# Mutations at the interface between a nanobody and a Streptomyces DUF5133 protein

The starting nanobody covered a helical face of its target, a DUF5133 domain-containing protein from Streptomyces. That face offered a tyrosine and aliphatic side chains, with acidic residues at one end and an arginine-bearing loop at the other. All structures and effects on binding described here were predicted by computation, and none was measured.

Target sequence: MLLPDRHLVADLLSRYRAWERLVLADPLDTTTRSRFEDVAYTLCVLMGQRTAREAIVKAEAYLRRIKPVPIFPEGTERVGPGVGDRP

Starting nanobody sequence: QVQLQESGGGLVQAGGSLRLSCAASGISIRGHMIAWYRQTPGKQRERIAIILLSGKANYVDSVKGRFTISRDDAKNTMYLQMNSLIPEDTAVYYCNLFLRINLSRDDFWGRGTQVTVSS

Structure prediction before any mutation:
């Protein structure tokens, strides 16, 4: 099975976009940049792509092709960009 | 020069267990995501286990509950504990290190180790 968990991909994509906005707002914040880079790297790995841009395209296509099941993985919570968990 | 070396494969009876090891040299595995893949002849390589940056492991359904991926960053080694093996687990197993560079990834792969499960 080559396809990643759909809920994980959706969560990572949401975090990517949120962290991207925060990096653009304060490009010198090293913590925010580190969190953004972690999410980008994780998406690249999970989607099998060499760049974040390609990984985002693949992630979006993946989510559109497969009807979402609204079940959240246990032990994973999203309360804001990168709060608590590294991707 | 980066090298990954798998070990621990072999022939095992159905219901048995094996522990695969993958020693890295030339690069630290710390800070990188790691995974195990397997491949049967004529099929594409399948990712079966991965450790995320959080430390959380993800598995394909066919091995969940039977296989455990782990890492020891101090020993620069990753592992795959395989329990309750079935003949369908017969494959070449590869470890994989996902290199972290500039928001992109490059892979390093081991040479593979054969696991054969007899019924």

Residues were numbered sequentially along each chain, without an antibody numbering scheme. Binder Met33, Leu53, Phe98 and Arg100 surrounded target Tyr41, while binder Arg105 and Asp106 lay toward target Cys44 and Arg50. Every mutation was made in the binder, and each variant was compared with the reference, the best design up to that point.

## Arg100Glu

In the Arg100Glu variant, the predicted interaction with the target was greatly weakened. Arg100, in CDR3, had formed a salt bridge with target Asp38 and packed against Tyr41. With glutamate, no reliable binding arrangement emerged. Placing a negative charge beside target Glu37 and Asp38 probably turned attraction into repulsion. The starting design remained the reference.

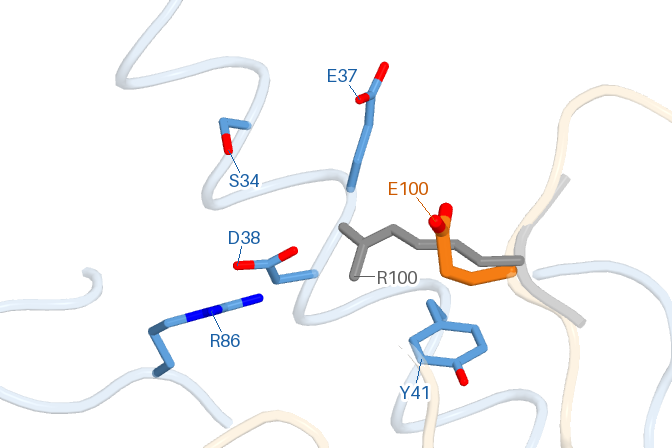
Arg100Glu overlaid on the earlier pose near target Glu37, Asp38 and Tyr41, with the old side chain in gray, the new one in orange and target residues in blue. Dashes in these pictures mark polar contacts in a single prediction; the text counts only contacts that most of the models share.

## Leu99Tyr

Modeling suggested that Leu99Tyr loosened binding severely. Leu99, in CDR3, had only grazed target Tyr41, yet the variant could not be placed confidently on the target. So marginal a contact did not explain the loss, although the larger ring may have disturbed the loop's shape. Leucine was kept.

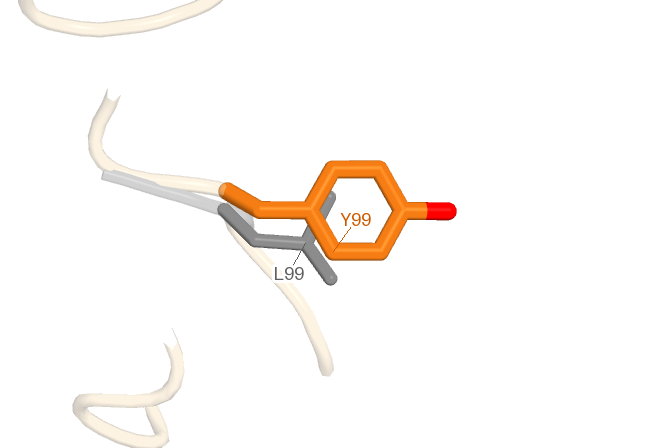
Leu99Tyr overlaid on the earlier pose, with no target residue close enough to be drawn.

## Leu53Gly

When Leu53Gly was introduced, the computed result was a large impairment of binding. Leu53, in CDR2, had packed against target Asp38, Tyr41 and Arg86 and made a backbone hydrogen bond with Pro87. The glycine variant had no well-defined complex, plausibly because it lost the side-chain packing and made the loop more flexible. It was discarded.

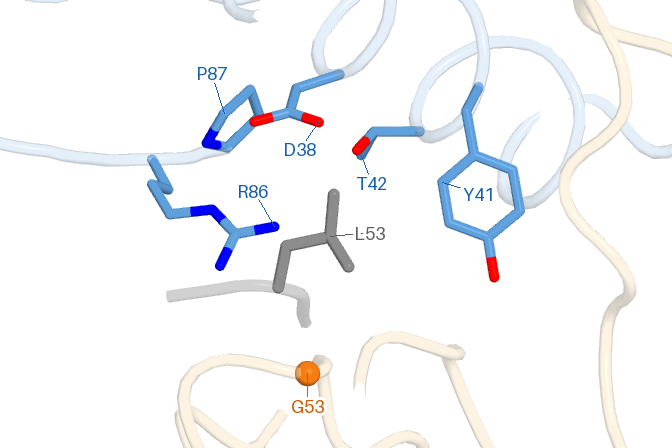
Leu53Gly overlaid on the earlier pose near target Asp38, Tyr41, Arg86 and Pro87.

## Phe98Tyr + Arg105Tyr + Asp106Gln

Predicted affinity after Phe98Tyr + Arg105Tyr + Asp106Gln, all in CDR3, stood above that of the reference. Tyr98 retained the phenylalanine's packing on target Tyr41 and Val45 and its backbone hydrogen bond to Tyr41. Arg105 had packed on target Cys44, Val45 and Gly48 and hydrogen-bonded to the Cys44 backbone. Tyr105 instead lay against Tyr41, Cys44, Val45 and Arg50, bonding to Arg50 through its own backbone. Gln106 gave up the aspartate's salt bridge with Arg50.

The pose shifted, and binder Asp107 took over that salt bridge. Binder Arg100 gained a hydrogen bond to the backbone of target Glu37, and binder Leu103 reached target Phe36. This variant alone could not assign the gain to any one mutation. All three were carried forward in the new reference.

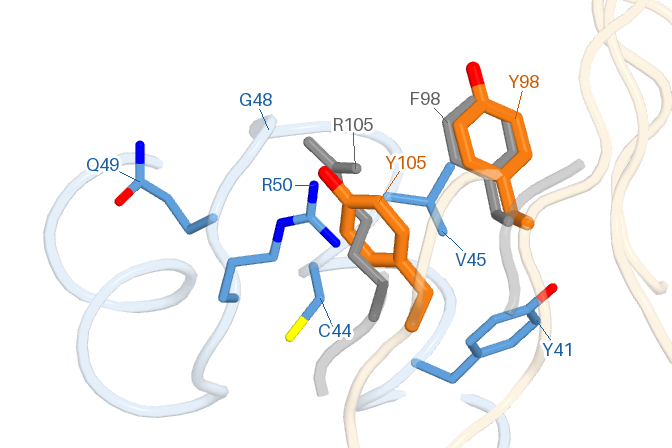
Arg105Tyr and Phe98Tyr near target Tyr41, Cys44, Val45 and Arg50.

## Leu52Arg

In the Leu52Arg variant, the modeled interaction was much weaker. Leu52, in CDR2, had been only in light contact with target Leu8 and Leu46, and arginine left the binder without a dependable pose. A long, charged side chain was probably a poor match for this nonpolar patch. The reference was unchanged.

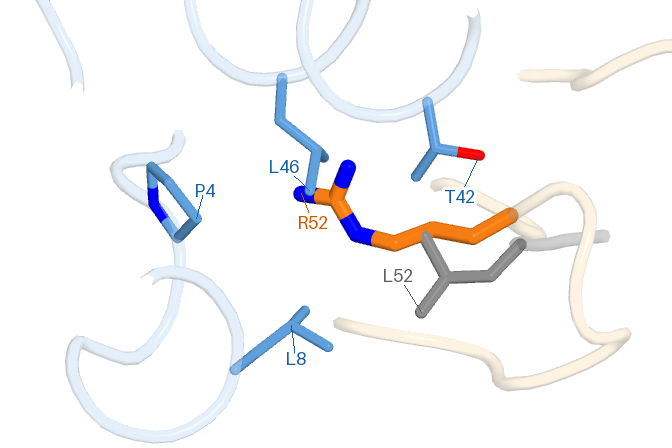
Leu52Arg overlaid on the earlier pose near target Leu8, Thr42 and Leu46.

## Tyr105Arg

The modeled complex suggested that Tyr105Arg, which restored the original residue, loosened binding substantially. Arginine still packed on target Tyr41, Cys44 and Val45 and hydrogen-bonded to the backbone of Cys44, Gly48 and Gln49. Binder Arg47 also gained a bond to the target Leu46 backbone.

However, target Arg50 lost its contacts with binder residue 105, its hydrogen bond with Ser104 and its salt bridge with Asp107. The bond from binder Arg100 to target Glu37 also disappeared. A positive charge beside Arg50 may have unsettled this arrangement despite the added hydrogen bonds. The reversal showed that Tyr105 mattered in this background, and it was retained.

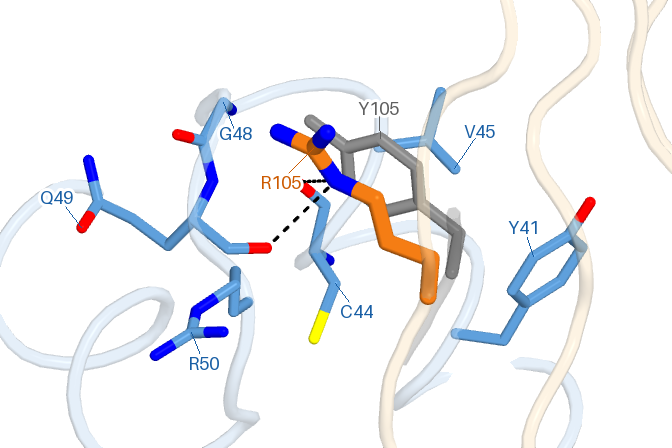
Tyr105Arg near target Cys44, Val45, Gly48, Gln49 and Arg50.

## Ser104Gly

With Ser104Gly, the predicted verdict for binding was essentially no change. Ser104, in CDR3, had hydrogen-bonded to the backbone of target Arg50, whereas glycine only brushed Tyr41, Cys44 and Arg50. The pose shifted, and binder Arg47 and Leu103 gained hydrogen bonds to the backbone of target Leu46 and Tyr41, respectively, which may have offset the loss. Serine stayed in the reference.

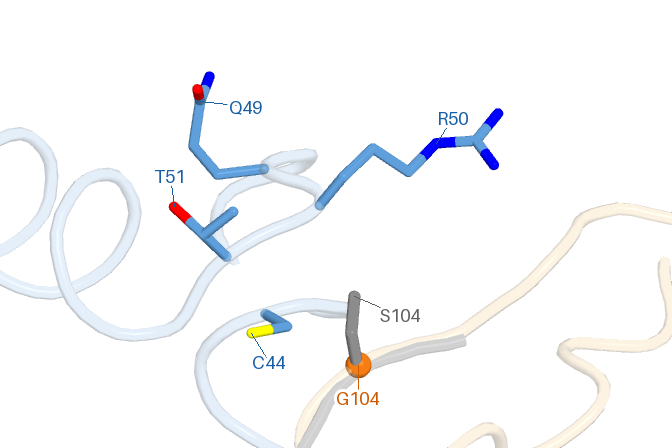
Ser104Gly near target Cys44, Gln49, Arg50 and Thr51.

## Tyr98Gly + Arg100His + Tyr105Ile

Expected affinity after Tyr98Gly + Arg100His + Tyr105Ile fell far below that of the reference, and no credible complex was obtained. The mutations removed both rings that had packed on target Tyr41 and Val45, together with the arginine that paired with Asp38. Any of these losses could have contributed, and none of the mutations was adopted.

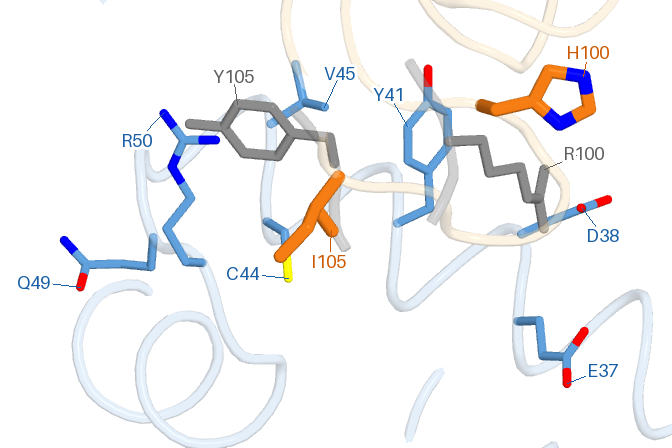
Tyr105Ile and Arg100His overlaid on the earlier pose near target Glu37, Asp38, Tyr41 and Val45.

## Arg100Thr

In the Arg100Thr variant, the computed interaction was sharply weakened, with no convincing pose. Threonine was short and neutral, unlikely to replace the arginine's salt bridge with target Asp38, its bond to the Glu37 backbone or its packing on Tyr41. Taken with Arg100Glu, this suggested that avoiding repulsion was insufficient and that the site needed arginine's reach, its charge or both. Arg100 was kept.

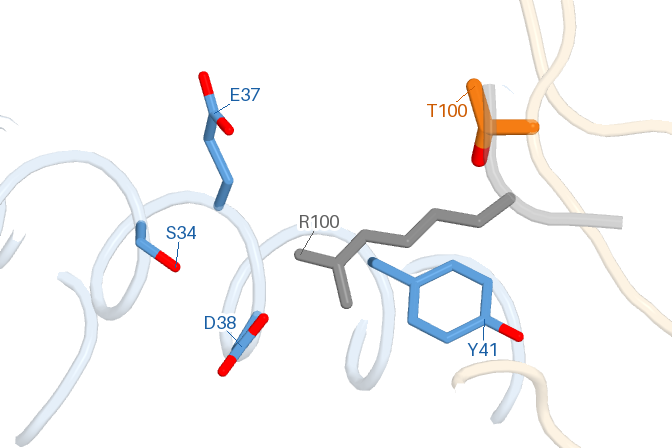
Arg100Thr overlaid on the earlier pose near target Glu37, Asp38 and Tyr41.

## Leu52Pro

The model suggested that Leu52Pro loosened binding. Proline exchanged the leucine's glancing contacts with target Leu8 and Leu46 for an equally faint one with Thr42. In the shifted pose, binder Leu103 left target Phe36, while binder Arg47 gained its bond to the Leu46 backbone. Although nonpolar, proline was shorter and may have constrained CDR2 unfavorably. Leucine, predicted to suit this site better than proline or arginine, was retained.

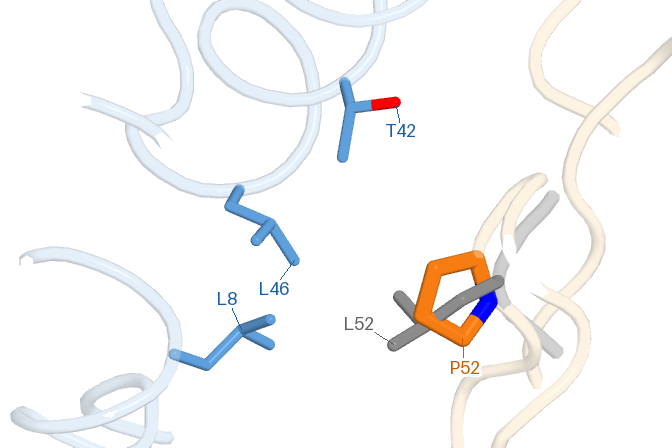
Leu52Pro near target Leu8, Thr42 and Leu46.

## Tyr105Phe

Introducing Tyr105Phe brought no appreciable change in predicted binding. Phenylalanine reproduced the packing on target Tyr41, Cys44, Val45 and Arg50 and the backbone hydrogen bond to Arg50. The pose shifted, bringing binder Arg47 against target Leu46 and taking binder Leu103 away from Phe36. The aromatic ring thus appeared to be the useful feature, with the hydroxyl dispensable. The reference kept tyrosine.

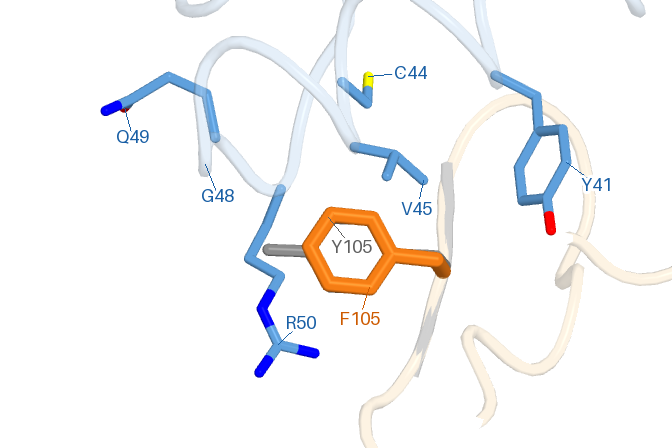
Tyr105Phe near target Tyr41, Cys44, Val45 and Arg50.

## His32Asn

Modeled affinity after His32Asn exceeded that of the reference. Both histidine and asparagine at this CDR1 position made only marginal contact with target Tyr41, so the contacts did not account for the improvement. The variant became the reference.

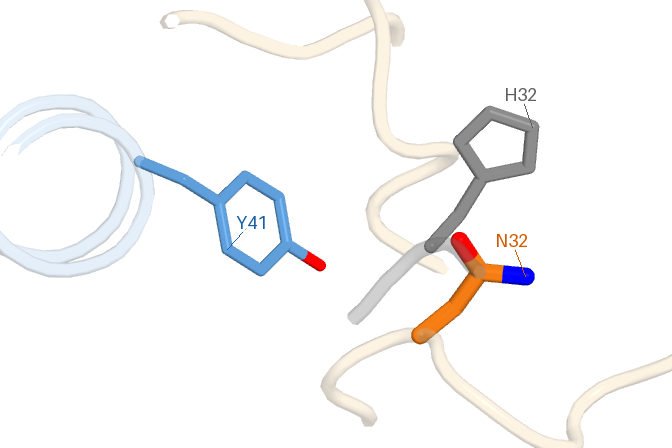
His32Asn near target Tyr41.

## Ser54Gln + Arg100Met + Tyr105Thr

In the Ser54Gln + Arg100Met + Tyr105Thr variant, the predicted interaction was greatly weakened, and the binder found no settled position. Ser54, in CDR2, had hydrogen-bonded to the backbone of target Arg86 and Pro87. Methionine removed a positive charge close to target Arg86, but could not form the salt bridge with Asp38. Threonine lacked the ring that had covered target Tyr41, Cys44 and Val45. The result agreed with earlier losses at positions 100 and 105 without isolating any mutation, and the variant was dropped.

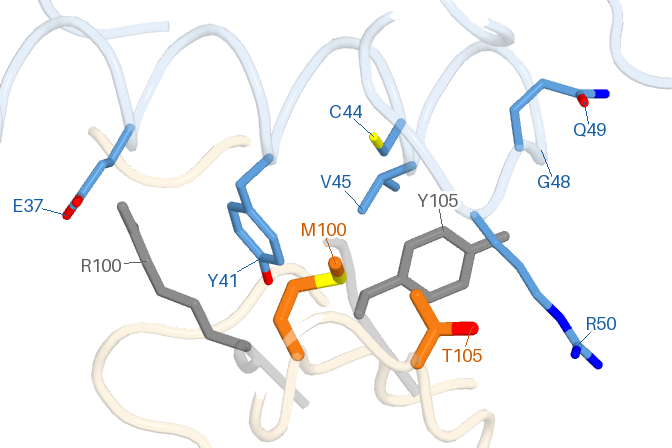
Arg100Met and Tyr105Thr overlaid on the earlier pose near target Glu37, Tyr41, Cys44 and Val45.

## Ser104His

The computed complex suggested that Ser104His loosened binding. Histidine packed on target Arg50 and Thr51 but lost the serine's hydrogen bond to the Arg50 backbone. Because glycine had lost the same bond without a penalty, the bulk of histidine was the likelier cause. Serine was kept.

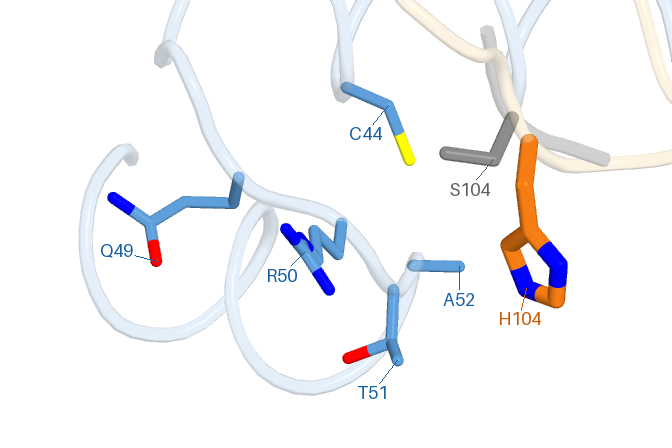
Ser104His near target Gln49, Arg50 and Thr51.

## Asp107Met

When Asp107Met was introduced, the predicted outcome was improved binding. In the reference carrying Asn32, this CDR3 aspartate no longer held its salt bridge with target Arg50, and methionine likewise made no persistent contact. The pose shifted, however, and the binder framework engaged the target's N-terminus. Binder Tyr37 packed on target Leu2, binder Glu46 packed on Met1, and binder Arg47 made a backbone hydrogen bond with Met1. The benefit therefore appeared to be indirect, and the variant became the reference.

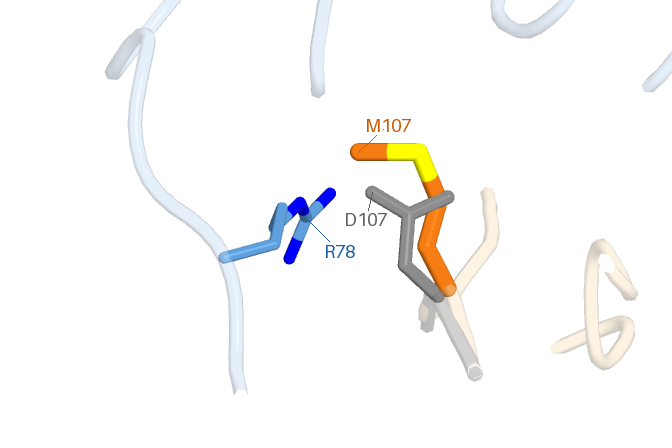
Asp107Met near target Arg78, with the old binder overlaid on the new pose.

## Phe108Gln

Predicted affinity after Phe108Gln stood below that of the reference. Neither residue at this CDR3 position touched the target consistently. Nevertheless, the pose shifted, binder Arg45 and Arg47 lost their backbone hydrogen bonds with target Met1, and Arg47 lost its bond to the Leu46 backbone. Phenylalanine may have supported the loop in a shape that allowed these framework contacts, and it was retained.

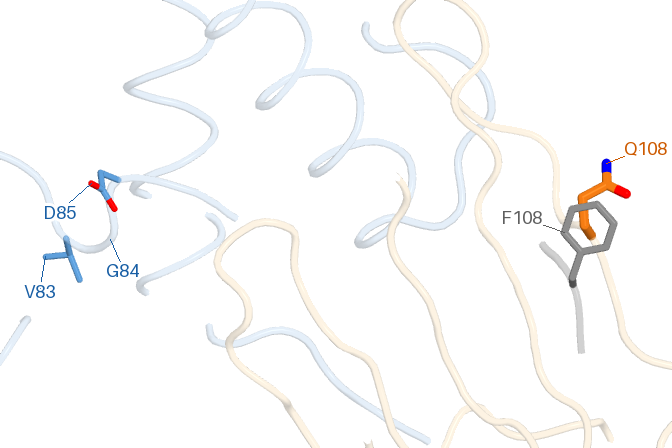
Phe108Gln near target Val83, Gly84 and Asp85.

## The final design and what the target favored

The best design carried His32Asn + Phe98Tyr + Arg105Tyr + Asp106Gln + Asp107Met. Its interface was modeled with confidence, and its predicted binding was far better than that of the starting nanobody.

Final nanobody sequence: QVQLQESGGGLVQAGGSLRLSCAASGISIRGNMIAWYRQTPGKQRERIAIILLSGKANYVDSVKGRFTISRDDAKNTMYLQMNSLIPEDTAVYYCNLYLRINLSYQMFWGRGTQVTVSS

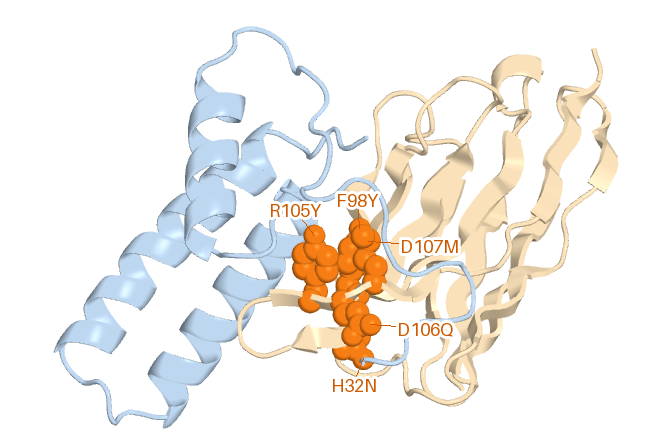
The final complex, with the target in pale blue, the binder in pale orange and side chains that differ from the start as orange spheres.

The predictions favored a binder that enclosed target Tyr41 and the neighboring Val45 with nonpolar and aromatic side chains, supplied here by Met33, Leu53, Tyr98 and Tyr105. Binder position 105 was well served by either tyrosine or phenylalanine, and position 100 by an arginine reaching target Glu37 and Asp38. Leucine was preferred at position 52, beside target Leu8, and a small residue at 104, beside target Arg50. Framework contacts with target Met1, Leu2 and Leu46 extended the interface. Asn32, Leu99, Met107 and Phe108 were also favored in the binder, despite little or no direct contact.

The predictions argued against an acidic or short neutral residue at binder position 100, arginine at 105, arginine or proline at 52, glycine at 53, bulkier replacements at 99 and 104, and glutamine at 108.